# An antibody Fv against a *Confluentibacter flavum* sorting-domain protein

The target was a secretion system C-terminal sorting domain-containing protein from *Confluentibacter flavum*, possibly represented here by a single domain.

Target sequence: MVLKFGQVFEEINISIVNSMGQKIYNTTFNFSDAVTFGIGNASKGLYFVTVNTNTAETATLKFIKN

Starting Fv: VH: EVQLQESGPSLVKPSQTLSLTCSVTGVSITSGVLNWIRKFPGNKFEYMGYIYSPDNIYYNPSLKSRISFTRDTSKNQFYLKLNSVTTEDTATYYCAIIQKRIWGAGTTVTVSS VL: DVVMTQSPVSLPVSLGDQASISCRSSQSLLFVSGNNFLHWFLQKPGQSPKLLIYKASNLQSGVPDRFSGSGSGTDFTFKISRVEAEDLGVYFCFQTYNYPLTFGGGTKLEIK

Predicted structure:
Amino acid sequence: MVLKFGQVFEEINISIVNSMGQKIYNTTFNFSDAVTFGIGNASKGLYFVTVNTNTAETATLKFIKN
Amino acid sequence: EVQLQESGPSLVKPSQTLSLTCSVTGVSITSGVLNWIRKFPGNKFEYMGYIYSPDNIYYNPSLKSRISFTRDTSKNQFYLKLNSVTTEDTATYYCAIIQKRIWGAGTTVTVSS
Amino acid sequence: DVVMTQSPVSLPVSLGDQASISCRSSQSLLFVSGNNFLHWFLQKPGQSPKLLIYKASNLQSGVPDRFSGSGSGTDFTFKISRVEAEDLGVYFCFQTYNYPLTFGGGTKLEIK
């Protein structure tokens, strides 16, 4: 999955939780205007992807892995 | 061994355009976020903005109508233009690659009749 | 814009004294990674800024360990455990949390 941003952020945090609320992925990217990540090894099911940037903006995306 | 050096006029008349060059050695300018910062008399710093690529440039809103950044990757240089200067633009101008924690020594520009 | 308030404006010391400088931000500089985007640098007359501490508490390579930084969120402190003559100059904090980047007003460290 690729996310593009309109500016360069010093840090971008990507956190993914499963339907039980367990954090299965947590990675920080540095000095970037885009990130690429995935959960190829994870079980099928519902996941929630949280994106944080250092401007205090947070977005949560629902994702279904088949 | 990464070095940044500012160059340009030391004196500019009001209403003219200030043009400055940052020359970079030891690293490619395509590998970093290229910043301009100025220091006024009295120890007041102002962030002017960055150029990351031709499609990703930030200008401080306080300057956005008067300022532009460009770069020349073949010369490993990046540039500042500030239009319609006044005496309030008198400052020492620095270029920097903040993620590499490197600043130029600065160049002092006086705006005077 | 994030307002950075630095104190004191002037800090007269004797050589060998401890020095302490405060920096306060108008909003939290703490990111979810646990990093605070607050940094400290020294500028001597006619010289480029010299970074000393990055992300609140990390010592820049080549900087003596008598320099230290602490704090989180909105309140940060810079300390010199034993002031030496080469430490004199103007110290600044600045933040890289949000654009535009913003700077404290400076603290002049001088011999009393």
């Amino acid at each position: 999955m690729v996310l593009k941003f309109g500016q360069v952020f010093e840090e971008i945090n990507i956190s993914i939780v499963n339907s039980m609320g367990q954090k299965i992925y947590n990675t920080t990217f540095n000095f970037s205007d885009a990130v690429t990540f995935g959960i190829g090894n994870a079980s099928k099911g519902l996941y929630f992807v949280t994106v944080n940037t250092n401007t205090a903006e947070t977005a949560t995306l629902k994702f279904i892995k088949n | 061994e990464v070095q940044l050096q500012e160059s340009g006029p030391s004196l500019v008349k009001p209403s003219q355009t200030l043009s400055l060059t940052c020359s970079v050695t030891g690293v490619s300018i395509t590998s970093g976020v290229l910043n301009w910062i100025r220091k006024f008399p009295g120890n007041k710093f102002e962030y002017m903005g960055y150029i990351y690529s031709p499609d990703n440039i930030y200008y401080n809103p306080s300057l956005k109508s008067r300022i532009s950044f460009t770069r020349d990757t073949s010369k490993n240089q990046f540039y500042l233009k500030l239009n319609s200067v006044t005496t309030e633009d008198t400052a020492t101008y620095y270029c920097a690659i903040i993620q590499k924690r490197i600043w130029g020594a600065g160049t002092t520009v006086t705006v005077s009749s | 814009d994030v307002v950075m308030t630095q104190s004191p404006v002037s800090l007269p010391v004797s050589l060998g004294d401890q020095a302490s400088i405060s920096c306060r931000s108008s909003q939290s500089l703490l990111f979810v990674s646990g990093n605070n985007f607050l940094h400290w640098f020294l500028q001597k007359p006619g010289q480029s800024p010299k970074l000393l501490i990055y992300k609140a508490s990390n010592l820049q390579s080549g900087v003596p360990d008598r320099f230290s930084g602490s704090g989180s969120g909105t309140d940060f402190t810079f300390k010199i455990s034993r002031v030496e003559a080469e430490d004199l100059g103007v110290y600044f904090c600045f933040q890289t949390y949000n654009y535009p980047l913003t700077f404290g007003g400076g603290t002049k460290l001088e011999i009393k």

The site centred on two stretches of loop and strand, Phe5 to Asn13 and Asn52 to Glu57, with Thr28, Phe31 and Asp33 nearby. Numbering is sequential along each chain and follows no antibody scheme. Binding was never measured; all structures and outcomes were computed. Each round was compared with the baseline, the best design up to that point.

## Light-chain loops and CDR-H2

In round 1, light-chain Asn35Arg and Phe37Arg gave a predicted loss of affinity. In CDR-L1, Asn35 had hydrogen-bonded to target Glu11, and Phe37 had lain against Glu10, Glu11 and Asn54. The variant could not be placed reliably. Although arginine complements glutamate in charge, two long side chains may have fitted poorly here.

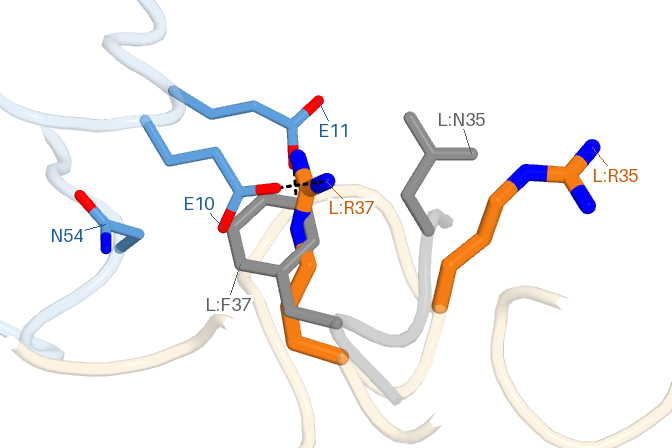
Light-chain Asn35Arg and Phe37Arg beside target Glu10, Glu11 and Asn54, with old side chains gray, new ones orange and target residues blue. These views use one predicted model apiece and draw its polar contacts as dashes; the text counts only contacts that most of the models share.

Introduced together in round 2, heavy-chain Asp55Glu and light-chain Tyr97Arg greatly improved predicted binding, and both were carried forward. Heavy-chain position 55 made no lasting contact in either form. In CDR-L3, Arg97 still lay against target Asn54, hydrogen-bonded to its backbone, and added a main-chain bond with Ala56. The heavy chain also shifted: Tyr50 exchanged target Val8 for a hydrogen bond to Gln7, and Tyr52 exchanged Asp33 for Gly6 and Gln7. This rearrangement may explain the gain, although neither mutation was tested alone.

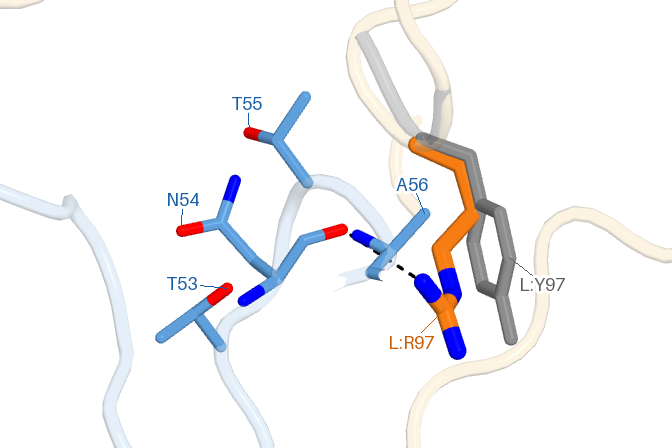
Light-chain Tyr97Arg beside target Thr53 to Ala56, with the old binder overlaid on the new pose.

Predicted affinity after heavy-chain Tyr52Leu, in round 3, stood far below the baseline. This CDR-H2 tyrosine had rested against target Gly6, Gln7 and Val8, and leucine yielded no dependable complex. A branched side chain probably could not replace the broad ring along this loop.

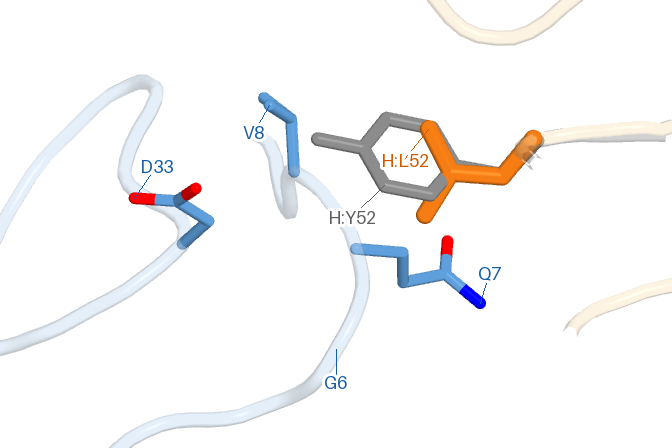
Heavy-chain Tyr52Leu overlaid on the earlier pose, beside target Gly6, Gln7, Val8 and Asp33.

On the prediction for round 4, heavy-chain Tyr52Phe would make binding weaker. Of tyrosine's partners, phenylalanine retained only target Val8. Heavy-chain Gln99 lost its hold on Val8, and Arg101 its salt bridge with target Glu10. New packing by heavy-chain Val33, Asn56 and Gln99 evidently did not compensate. The ring alone seemed insufficient, suggesting that the hydroxyl helped set the pose.

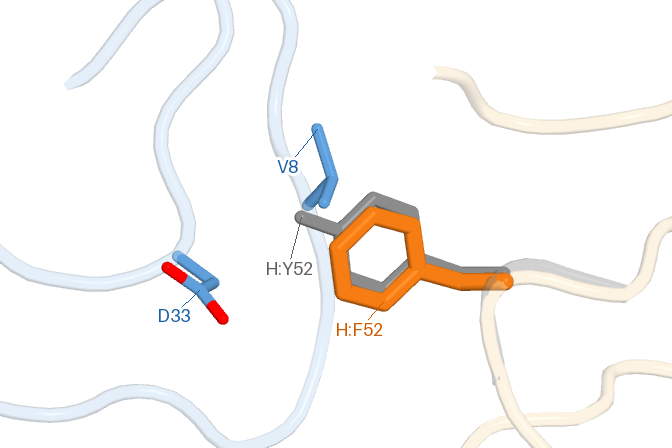
Heavy-chain Tyr52Phe beside target Val8 and Asp33, with the old binder overlaid on the new pose.

For light-chain Ser33Asn with Asn35Asp, in round 5, the predicted outcome was a large loss of affinity. Both original residues had hydrogen-bonded to target Glu11, and Ser33 had also touched Thr28. The variant's placement was uncertain. Aspartate would put a like charge beside Glu11, while asparagine might crowd the space that serine had filled.

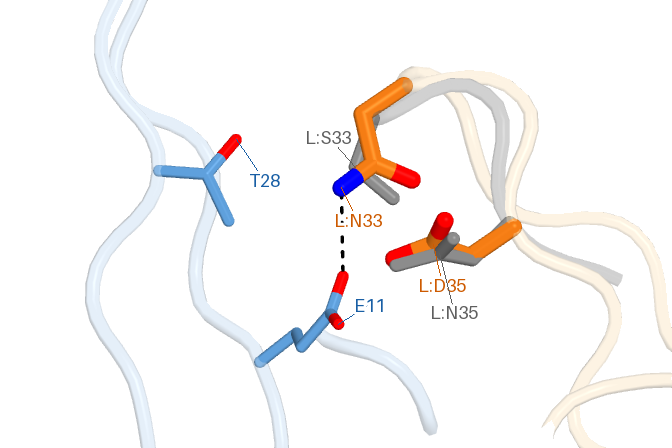
Light-chain Ser33Asn and Asn35Asp beside target Glu11 and Thr28.

## Around target Asn54 and Thr55

In round 6, light-chain Tyr99His improved modelled binding and joined the baseline. Both rings packed against target Thr55, while heavy-chain Asn56 gained a hydrogen bond to target Gln7. The smaller ring may have let the neighbouring loops settle, though its own contacts did not explain the gain.

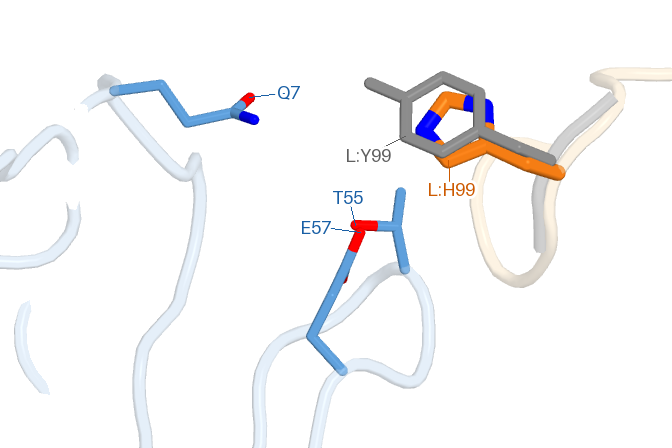
Light-chain Tyr99His beside target Gln7, Thr55 and Glu57.

With heavy-chain Tyr52Phe and light-chain Arg97Leu in round 7, predicted affinity fell far below the baseline. No convincing complex emerged. Tyr52Phe had already been unfavourable alone, and leucine lacked the side-chain donors with which Arg97 could bond to the backbone of target Asn54.

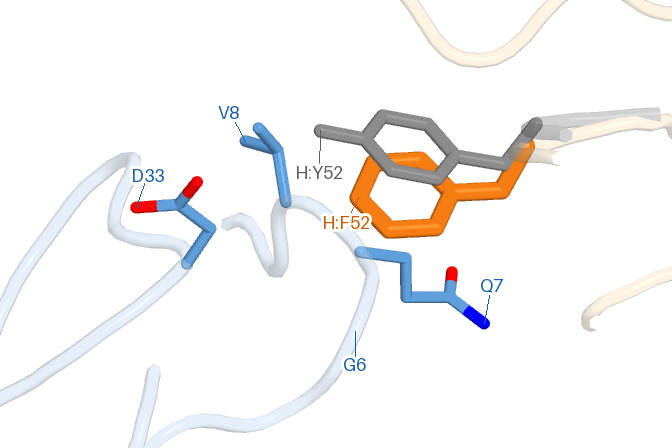
Heavy-chain Tyr52Phe overlaid on the earlier pose, beside target Gly6, Gln7, Val8 and Asp33.

Round 8 paired light-chain Phe37Ala with Thr96Ile, which were expected to make binding much weaker. The model found no reliable arrangement. Alanine removed the ring that had met target Glu10, Glu11 and Asn54. Thr96 had bonded to Asn54 through its own backbone, so any harm from isoleucine was probably indirect, through bulk or loop shape.

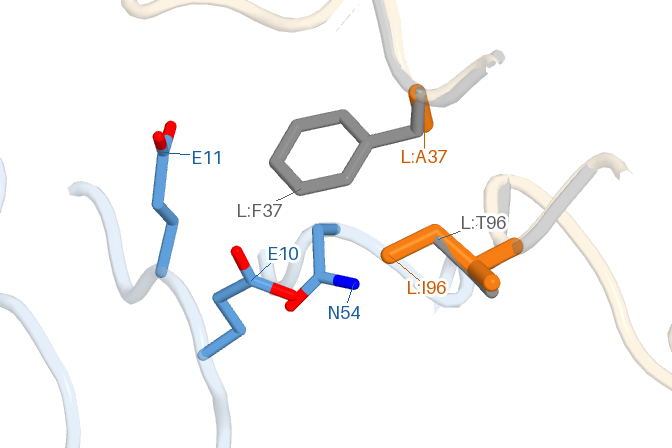
Light-chain Phe37Ala and Thr96Ile overlaid on the earlier pose, beside target Glu10, Glu11 and Asn54.

Light-chain Arg97Leu and His99Arg, in round 9, produced a large predicted loss of affinity. Leu97 packed against target Asn54 and made a main-chain bond with Thr55, but lost arginine's bond to the Asn54 backbone. Arg99 kept the Thr55 contact and hydrogen-bonded to target Gln7, and light-chain Val32 reached target Asn52. Meanwhile, heavy-chain Gln99 let go of target Val8. The new contacts apparently counted for less than those displaced.

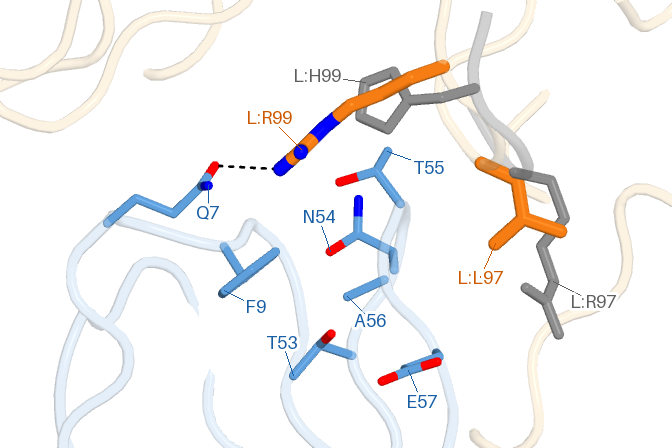
Light-chain Arg97Leu and His99Arg beside target Gln7, Phe9 and Thr53 to Glu57.

In round 10, heavy-chain Ser31Ile with light-chain Arg97Leu severely impaired predicted binding. Ser31, in CDR-H1, had only grazed target Val8, and the variant had no well-defined position. All three pairs containing Leu97 had now fared poorly, which suggested a role for the arginine's bond to target Asn54 without isolating it.

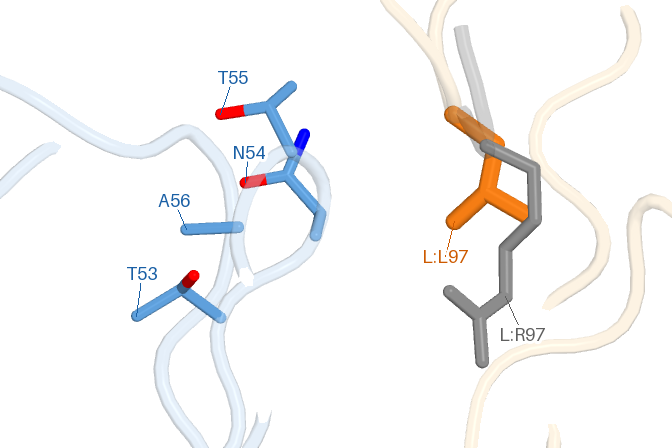
Light-chain Arg97Leu beside target Thr53 to Ala56.

## The heavy chain along target Gly6 to Val8

Computed affinity after heavy-chain Val33Tyr, in round 11, stood below the baseline. Valine had only brushed target Gln7 and Val8, whereas tyrosine hydrogen-bonded to Gln7 and the Val8 backbone and packed on Val8. Heavy-chain Tyr52 also gained a bond to that backbone, but left Gly6; Tyr50 lost its bond to Gln7, and Gln99 its packing on Val8. The added ring seemed to compete with its neighbours for the same loop.

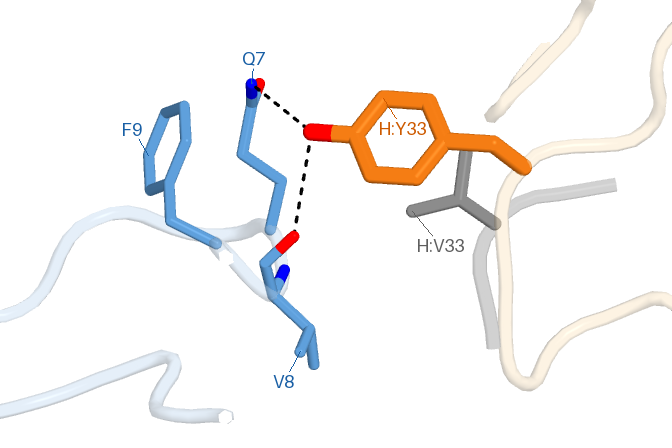
Heavy-chain Val33Tyr beside target Gln7, Val8 and Phe9.

On the prediction for round 12, heavy-chain Asn56Ser would leave binding about the same, and the baseline was retained. Serine preserved the hydrogen bond to the backbone of target Gly6 but gave up both bonding and packing with Gln7. Those contacts therefore appeared dispensable at this position.

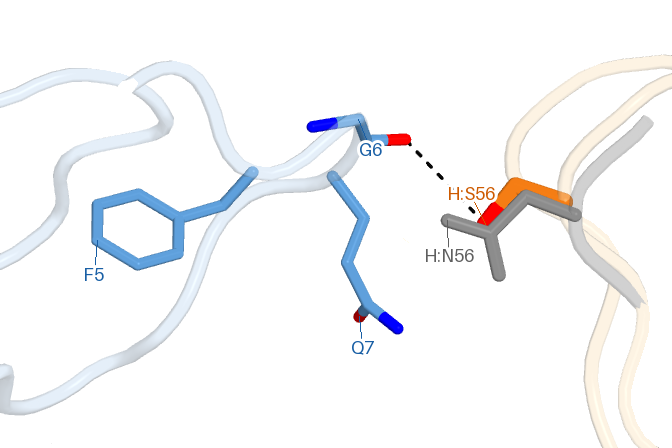
Heavy-chain Asn56Ser beside target Phe5, Gly6 and Gln7.

For heavy-chain Tyr52Phe with light-chain Lys55Arg, in round 13, the prediction was a steep loss of affinity. Lys55, in CDR-L2, had formed salt bridges with target Glu10 and Glu11, and the variant could not be positioned with confidence. Arginine kept the charge but changed its geometry; its effect could not be separated from that of Phe52.

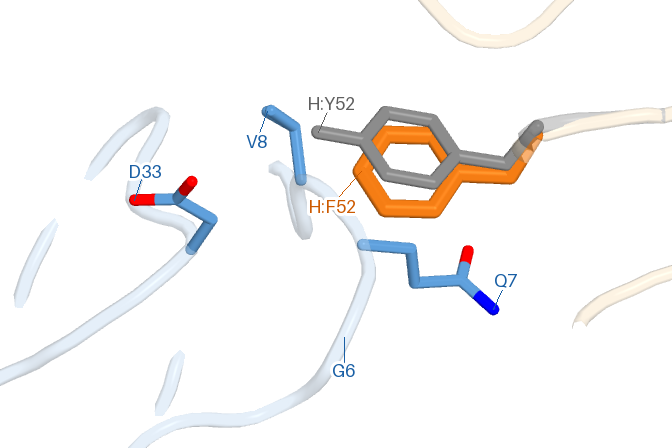
Heavy-chain Tyr52Phe overlaid on the earlier pose, beside target Gly6, Gln7, Val8 and Asp33.

## The acidic pair and its surroundings

Introduced alone in round 14, light-chain Lys55Leu greatly impaired modelled binding. No dependable complex remained. Leucine could offer packing but neither salt bridge, so target Glu10 and Glu11 probably needed a positive partner here.

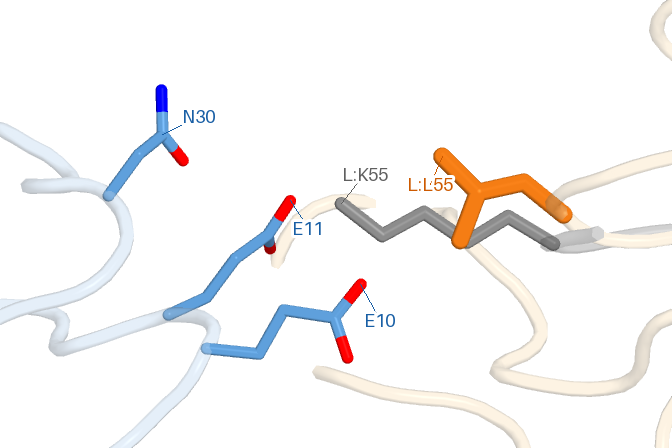
Light-chain Lys55Leu beside target Glu10, Glu11 and Asn30.

After heavy-chain Arg101His and light-chain Phe31Tyr in round 15, predicted affinity lay far beneath the baseline. The binding geometry was unresolved. Histidine, shorter and mostly neutral, was unlikely to sustain the CDR-H3 salt bridge with target Glu10. Phe31 had nestled among target Glu11, Asn13, Asn52, Thr53 and Asn54, where an added hydroxyl may have lacked room.

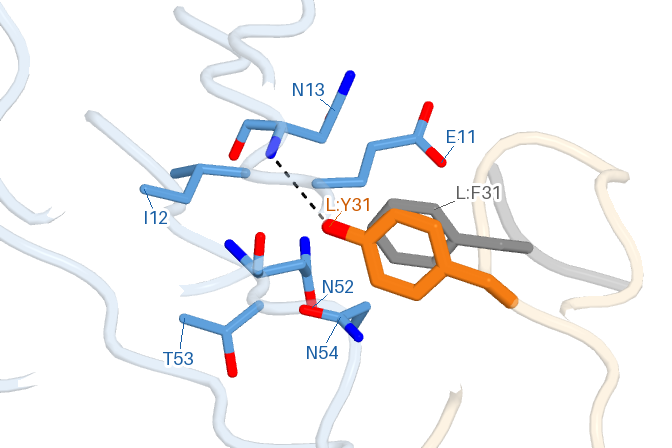
Light-chain Phe31Tyr beside target Glu11 to Asn13 and Asn52 to Asn54.

Round 16 combined heavy-chain Tyr52Arg with light-chain Arg97Val, which were expected to weaken binding greatly. The variant had no trustworthy placement. It lacked both the ring along target Gly6 to Val8 and the side chain that had bonded to the Asn54 backbone, and either loss could have contributed.

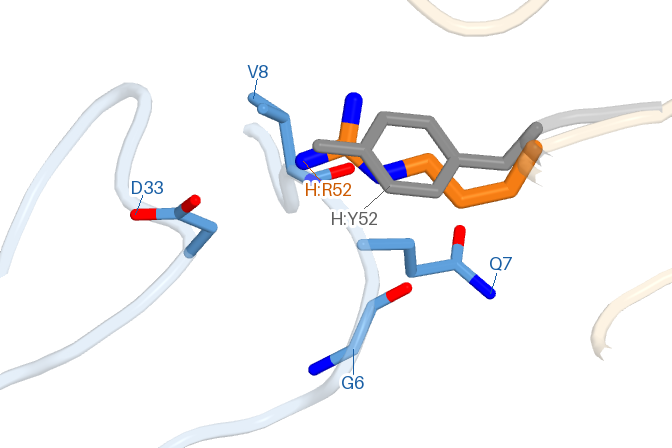
Heavy-chain Tyr52Arg overlaid on the earlier pose, beside target Gly6, Gln7, Val8 and Asp33.

In round 17, heavy-chain Asn56Thr with light-chain Phe31His brought a large predicted loss of affinity. Again the complex was uncertain. Since position 56 had tolerated serine, suspicion fell on the smaller, more polar ring facing target Asn13 and Asn52, although threonine's branching might also have disturbed the bond to target Gly6.

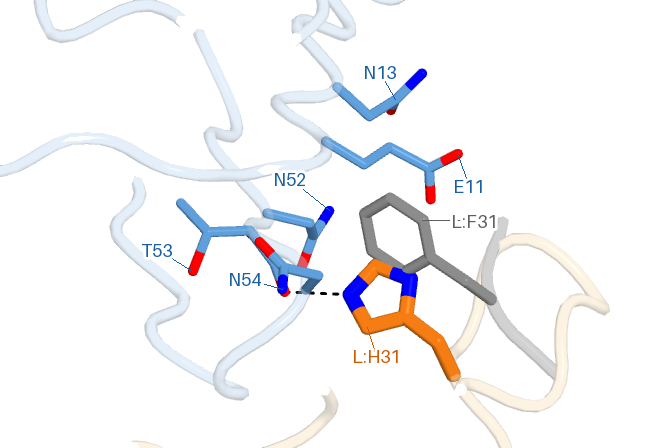
Light-chain Phe31His beside target Glu11, Asn13 and Asn52 to Asn54.

Heavy-chain Gly32Asp and light-chain Asn98Gln, introduced in round 18, improved predicted binding and were both kept. Heavy-chain position 32 had no persistent target contact before or after. Like asparagine, Gln98 only skimmed target Thr55 and Ala56, now brushing Asn54 too. These contacts did not explain the gain.

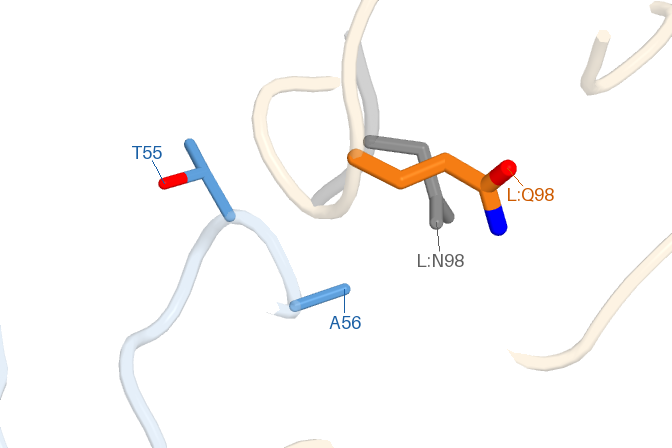
Light-chain Asn98Gln beside target Thr55 and Ala56.

## The interface as a whole

The best design came from round 18 and carried heavy-chain Gly32Asp and Asp55Glu with light-chain Tyr97Arg, Asn98Gln and Tyr99His. Its interface was confidently modelled, and its predicted binding was far better than that of the starting Fv.

Final Fv: VH: EVQLQESGPSLVKPSQTLSLTCSVTGVSITSDVLNWIRKFPGNKFEYMGYIYSPENIYYNPSLKSRISFTRDTSKNQFYLKLNSVTTEDTATYYCAIIQKRIWGAGTTVTVSS VL: DVVMTQSPVSLPVSLGDQASISCRSSQSLLFVSGNNFLHWFLQKPGQSPKLLIYKASNLQSGVPDRFSGSGSGTDFTFKISRVEAEDLGVYFCFQTRQHPLTFGGGTKLEIK

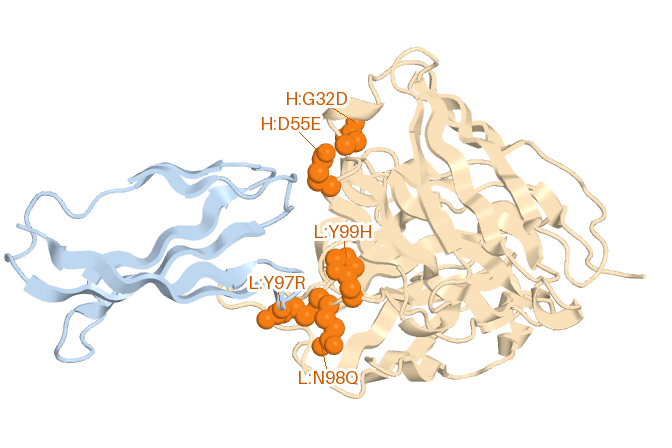
The whole final complex, with the target pale blue, the binder pale orange and side chains that differ from the start as orange spheres.

At target Glu10 and Glu11, the predictions favoured a positive charge at light-chain Lys55. The best design supported it with heavy-chain Arg101, the small neutral donors light-chain Ser33 and Asn35, and the rings of light-chain Phe31 and Phe37, although these were changed only in pairs. Along target Gly6 to Val8, they favoured tyrosine at heavy-chain 52, a small residue at 33 and asparagine or serine at 56, with Tyr50 and Gln99 supplying hydrogen bonds. Around target Asn54 and Thr55, the preferred designs had arginine at light-chain 97, bonded to the target backbone, and histidine at light-chain 99.

The predictions argued against removing the Lys55 charge or replacing Tyr52, even with phenylalanine. Less directly, they disfavoured aliphatic residues at light-chain 97 and an acid or extra arginines in CDR-L1 beside target Glu11. They also warned against bulky side chains that gained contacts by displacing those of their neighbours.